Q: The target is 6-carboxy-5,6,7,8-tetrahydropterin synthase from Jeotgalicoccus: MNINDVKPPAEFKYFEEQVTIHKHFSFICDNRIFFSNTAFKDLKNHHYSFSIEISSPVNALGLATDFHLIDKIYDEEIGIKLDNCLLNETLPEMNTTAENISYWLFEELSARLPENDVLLKVTLYENPRQGVTITKQMTLHKFT

The starting nanobody is: EVQLVESGGGLVQAGGSLRLSCVASGITSGDYFMAWYRQPPGNERDWVATITNRKIYYADSVKGRFTVSRDNAKNTLYLQMNSLEPEDTATYYCWDMANNIWGQGTLVTVSS

Predicted complex (target, then binder):
Amino acid sequence: MNINDVKPPAEFKYFEEQVTIHKHFSFICDNRIFFSNTAFKDLKNHHYSFSIEISSPVNALGLATDFHLIDKIYDEEIGIKLDNCLLNETLPEMNTTAENISYWLFEELSARLPENDVLLKVTLYENPRQGVTITKQMTLHKFT
Amino acid sequence: EVQLVESGGGLVQAGGSLRLSCVASGITSGDYFMAWYRQPPGNERDWVATITNRKIYYADSVKGRFTVSRDNAKNTLYLQMNSLEPEDTATYYCWDMANNIWGQGTLVTVSS
């Protein structure tokens, strides 16, 4: 059988639960990070990357949330504040540390995902060996 | 194990062109982030260009002169360098960001 001969199945549904979907993004930016009122570190053309984990329901076609929708959200609403930017200008007034950027990413992505999706985790890498993780559970701590 | 091997460096006169190659071994999937860096003699390693599955980025000093491309069938990253200047003299390194793997470098010398 050639792949071109493959027909749609009689039934699409096989799995009816949630999955955790993963996406990875990167951006290049400038950033000044403060260690005190007088001590700082300048990052020029710095490479950040981050991963996200989303709990998403599998629909009747056997599909979770479309990865292209997640790409669109990033490109149009999140990445425009990160990629080729000076983070001190485009992000809220804060020390633009990996910790604060990670939390900002968590809040901004959570606000924009489809209703039935839940952002579980954001992990931001400030370099390939060092990163910060924010989980949904950590953000709920404010409530209790 | 992933290894990166750069090639294509050499001596070229100002205004000339070179094409660098970075061949990856042991990589079996196509979704990865790759970059070119260069280290001028006696200086720190400088970023040159990055390719992702979504976008290509260039340092200001090379925009319009250098072009990154990728051949996934050959697991090869290319850097086409045109209008070379003596300031482009450096050892050029390929970097896999996801695995933090560097190649051994290829020397480019641009004579005036």

A: All structures and outcomes here are computed predictions, not measurements.

Q: The first round is R54L, numbering sequentially along each chain. The binder's R54, in CDR2, forms salt bridges with the target's D71 and D75 and rests against F25 and D71, near the like-charged K23. Would this variant outcompete the starting design?

A: No, it is predicted to lose. The model cannot place it reliably, but leucine has no charge to offer the two helical aspartates, which probably outweighs any relief near K23.

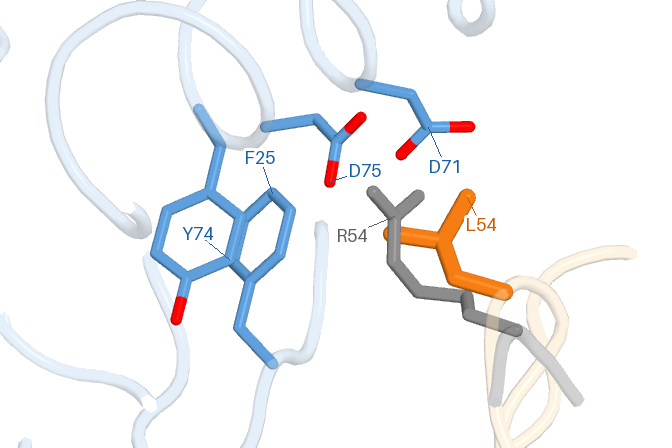
R54L beside target F25, D71, Y74 and D75, with the old side chain gray, the new one orange and target residues blue. Here and below, any dashes link polar atoms that lie close in one sampled model; the description keeps to bonds found in a majority of the models.

Q: Y57, also in CDR2, lies against the target's I28 and D83 and hydrogen-bonds to D83. Does Y57F bind more tightly than the current lead, still the starting design?

A: No, less tightly, by prediction, and its placement is uncertain. Phenylalanine keeps the ring but lacks the hydroxyl, suggesting that the bond to D83 matters.

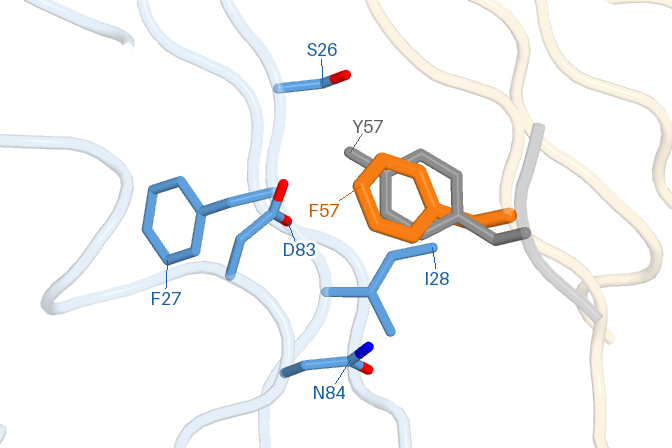
Y57F with target S26, F27, I28, D83 and N84.

Q: R54T with Y57K replaces both residues that reach the target's D71, D75 and D83 in those rounds. Does binding get worse or better?

A: Worse, the model says, with no dependable arrangement. Lysine could in principle pair with D83, but the arginine's charge and the tyrosine's ring both go, and their effects cannot be separated here.

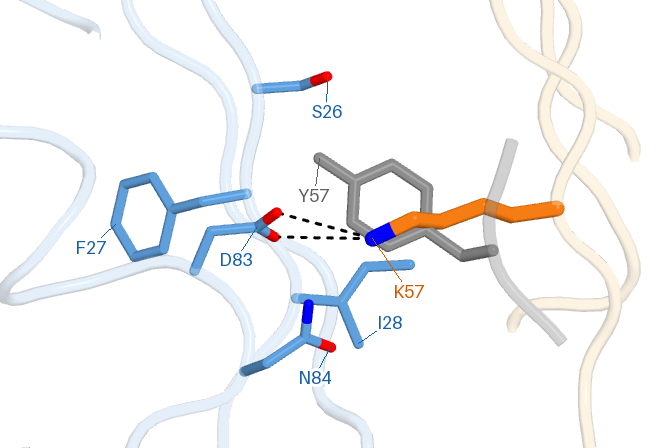
Y57K with target S26, F27, I28, D83 and N84.

Q: Would Y57R alone, replacing the ring beside the target's I28 and D83, outcompete the current lead?

A: No, it is expected to lose, and its contacts are unresolved. A positive charge near D83 apparently cannot stand in for a ring and hydroxyl together.

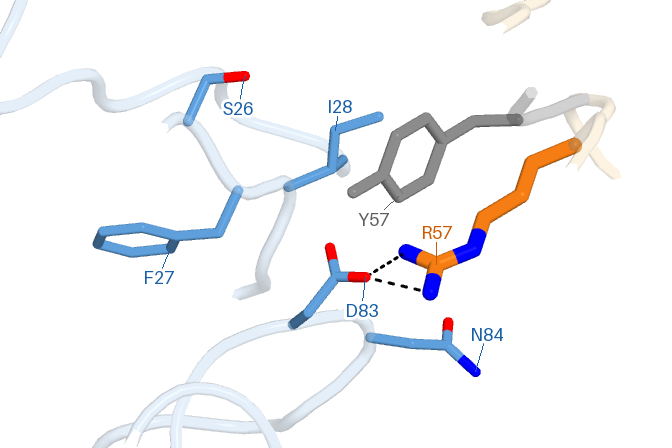
Y57R near target F27, I28 and D83.

Q: F33, in CDR1, only grazes the target's S26. Does F33Y bind more tightly?

A: No, the computed binding is weaker, with no clear docking. The added hydroxyl may be hard to accommodate, though so faint a starting contact explains little.

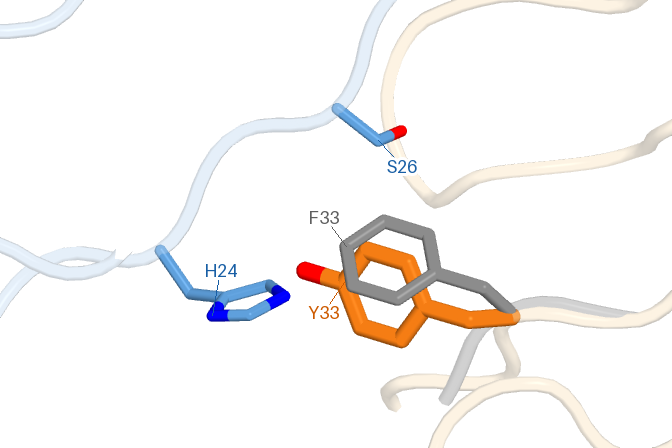
F33Y laid onto the earlier design's pose, with target H24 and S26.

Q: R54Y puts an aromatic ring in place of the arginine bridging the target's D71 and D75. Is binding worse or better?

A: Worse, according to the prediction. No trustworthy structure emerges, but a neutral hydroxyl is probably a poor replacement for two salt bridges.

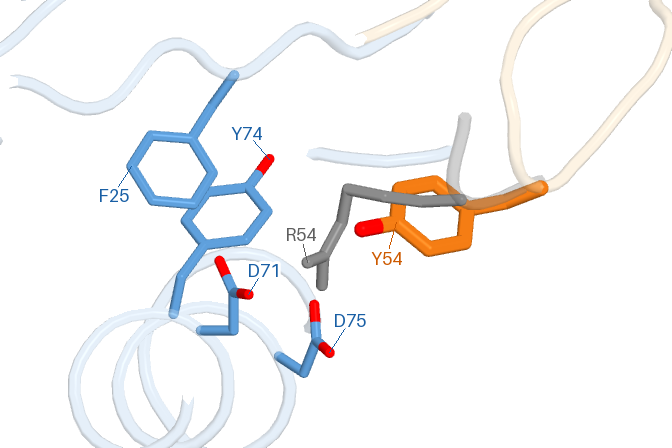
R54Y with target F25, D71, Y74 and D75.

Q: T52, in CDR2, just brushes the target's S26. Would T52W outcompete the current lead?

A: No, it is predicted to fall behind. Its position is uncertain; perhaps the bulky indole has no room against this target strand.

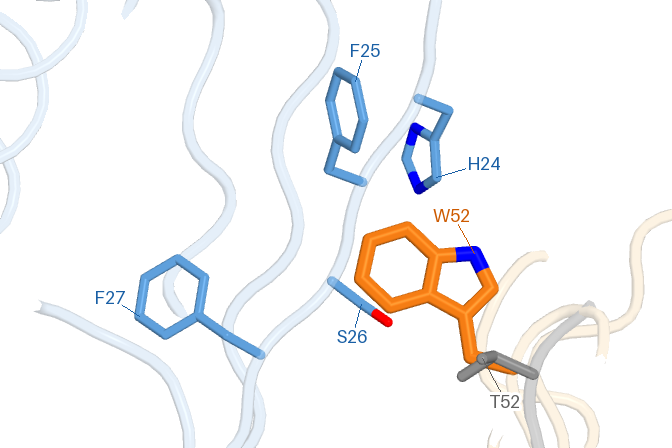
T52W laid onto the earlier design's pose, with target H24, F25, S26 and F27.

Q: R54V puts a short, branched side chain where arginine meets the target's F25, D71 and D75. Does it bind more tightly?

A: No, less tightly in the model, which finds no convincing fit. Like leucine and tyrosine, valine cannot form salt bridges, the likely common cause.

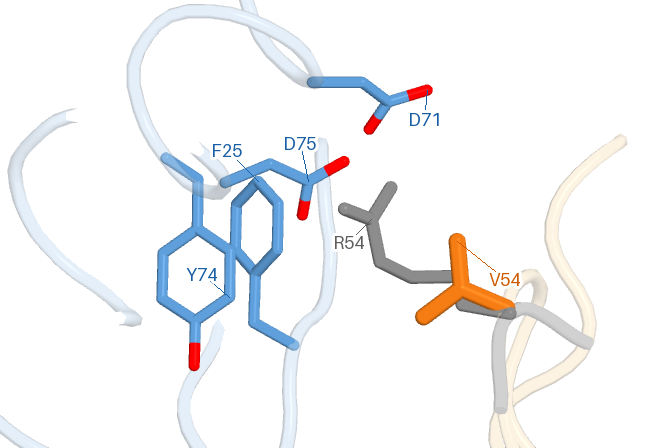
R54V with target F25, D71, Y74 and D75.

Q: The next round combines Y58F and N100K. Y58, in CDR2, has no lasting target contact, while N100, in CDR3, sits against the target's P128. Does binding get worse or better?

A: Better, by prediction, and this becomes the current lead. K100 lies against the target's Y125 and hydrogen-bonds to it, while F58 skims N45.

The whole binder also shifts. Its D31 gains a hydrogen bond to the backbone of target H24, its F33 meets F25, and its Y37 meets P128. Binder W47 leaves target N45, binder T50 leaves I28, and R54 no longer sits near K23. The gain may come from this broader reseating, and neither substitution can be credited alone.

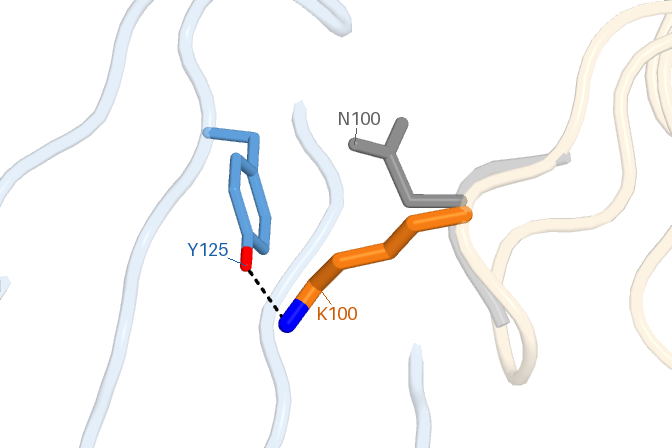
N100K beside target Y125, with the old binder laid onto the new pose.

Q: R54 still bridges the target's D71 and D75, and K100 holds Y125. Would R54H with K100W outcompete the current lead?

A: No, it is predicted to lose by a wide margin, with no reliable placement. Histidine is shorter than arginine and mostly neutral, and tryptophan may crowd Y125. Either or both could be responsible.

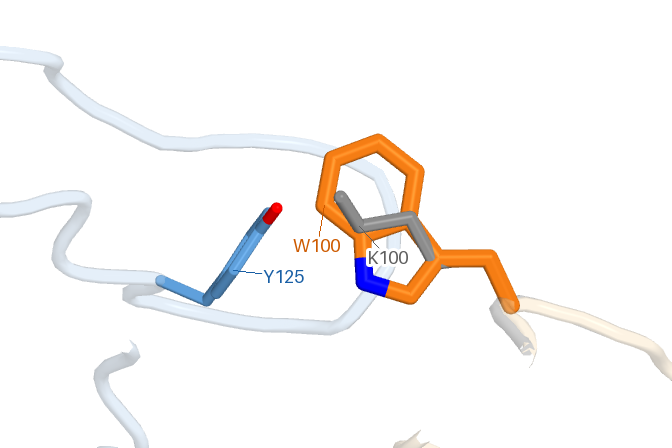
K100W laid onto the earlier design's pose, with target Y125.

Q: F33 now presses on the target's H24, F25, S26 and S49. Does F33V bind more tightly than the current lead?

A: Yes, more tightly in the model, so V33 is carried forward. It touches only H24 and F25, but binder D31 now reaches target K23, and binder Y57 reaches F27. D31 also comes near the like-charged D71. A smaller hydrophobic side chain probably lets the neighboring loops settle against the strand, which would fit the earlier loss with the larger tyrosine.

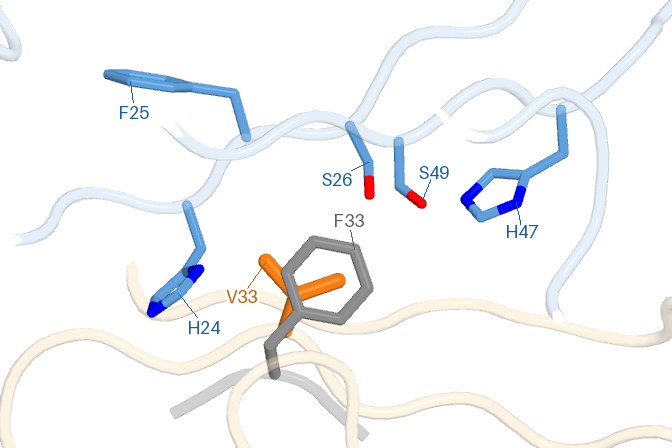
F33V with target H24, F25, S26, H47 and S49.

Q: On this new lead, R54Y again replaces the arginine paired with the target's D71 and D75. Is binding worse or better?

A: Far worse, as computed. Y54 touches D71 and hydrogen-bonds to it, but both salt bridges vanish, and binder Y57 loses target F27. Binder E44 gains a salt bridge with target R129, and binder M97 meets H24, yet these do not compensate. The acidic pair seems to need a positive partner.

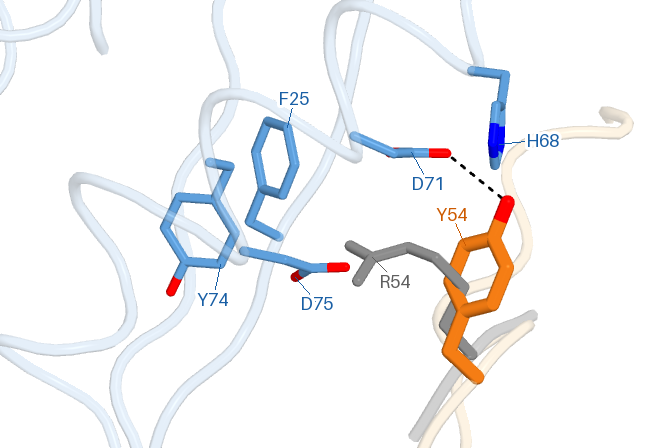
R54Y with target F25, H68, D71, Y74 and D75.

Q: M97, in CDR3, lies across the target's S49, F50, S51 and Y125. Would M97L outcompete the current lead?

A: Yes, it is predicted to, and it takes over as the lead. L97 nestles against H24 and Y125, giving up the other three contacts, and binder K100 loses its hydrogen bond to Y125. Leucine is branched and less flexible than methionine, and may fit those two rings better, though the contacts alone do not settle why it wins.

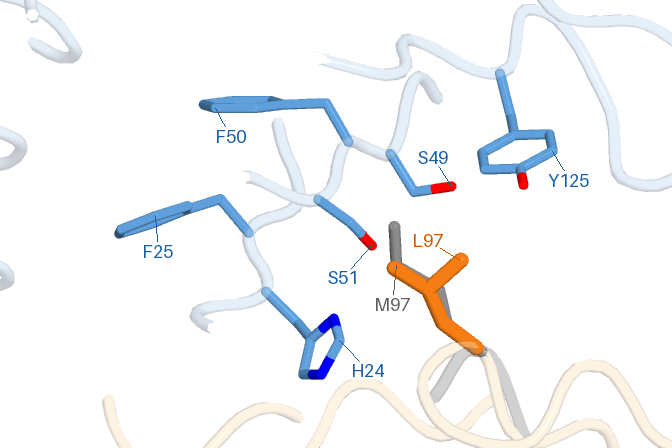
M97L with target H24, F25, S49, F50, S51 and Y125.

Q: V33 touches the target's H24 and F25, and L97 touches H24 and Y125. Does V33N with L97F bind more tightly?

A: No, the predicted binding is much weaker. N33 only grazes H24 and F25, and F97 lies against H47 and S49 instead. Binder D31 loses its packing and a salt bridge with target K23, while also moving away from D71. A polar residue at 33 and a larger one at 97 probably disturb the fit around H24, but their shares are unknown.

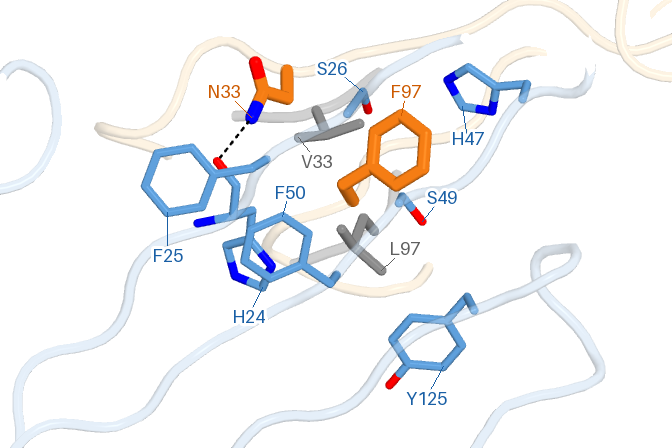
L97F and V33N with target H24, F25, H47, S49 and Y125.

Q: D31, in CDR1, touches the target's K23, forms a salt bridge with it and hydrogen-bonds to the H24 backbone, though it sits near the acidic D71. Does D31F make binding worse or better?

A: Much worse, the model indicates. F31 makes no consistent contact with the target. Phenylalanine's side chain can form neither polar interaction, and these seem worth more than removing the repulsion from D71.

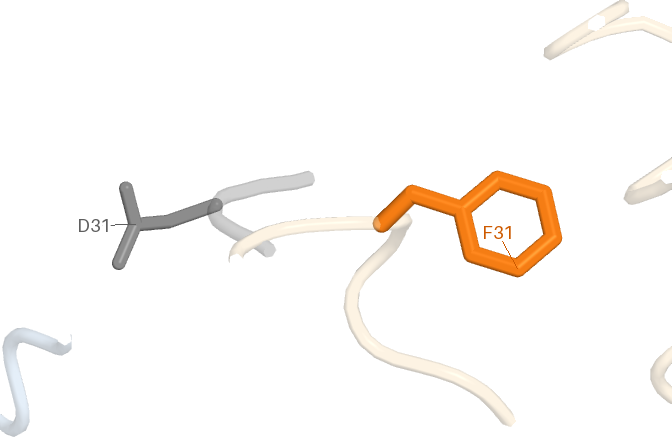
D31F, with the old binder laid onto the new pose and no target residue close enough to draw.

Q: Which design is best overall?

A: The one carrying F33V, Y58F, M97L and N100K, which is predicted to bind far better than the start and has a confidently modelled interface: EVQLVESGGGLVQAGGSLRLSCVASGITSGDYVMAWYRQPPGNERDWVATITNRKIYFADSVKGRFTVSRDNAKNTLYLQMNSLEPEDTATYYCWDLANKIWGQGTLVTVSS

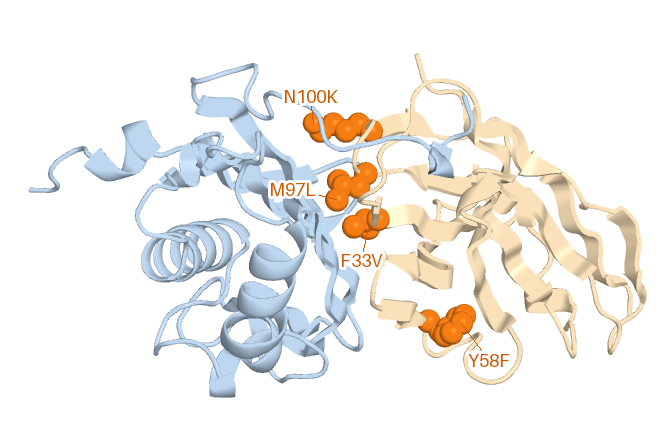
The final complex, with the target pale blue, the binder pale orange and the side chains that differ from the start as orange spheres.

Q: What does this target want from a binder?

A: The predictions favor matched charges: arginine at binder position 54 for the target's D71 and D75, and aspartate at 31 for K23 and the H24 backbone. At 57 they favor tyrosine, whose ring lies along target S26, F27 and I28 and whose hydroxyl can bond to D83. Around the target's H24, F25 and Y125 they prefer compact, branched hydrophobic residues, valine at 33 and leucine at 97.

F58 and K100 are supported only as a pair, and K100's bond to Y125 does not persist. Other modelled contacts go untested, including salt bridges from binder K55 to target D83 and binder E44 to R129, and the binder's Y37, W95 and W102 around P128.

The predictions disfavor neutral residues at 54, phenylalanine or a positive charge at 57, and added bulk at 31, 33 or 52. They also count against pairing a polar residue at 33 with an aromatic one at 97.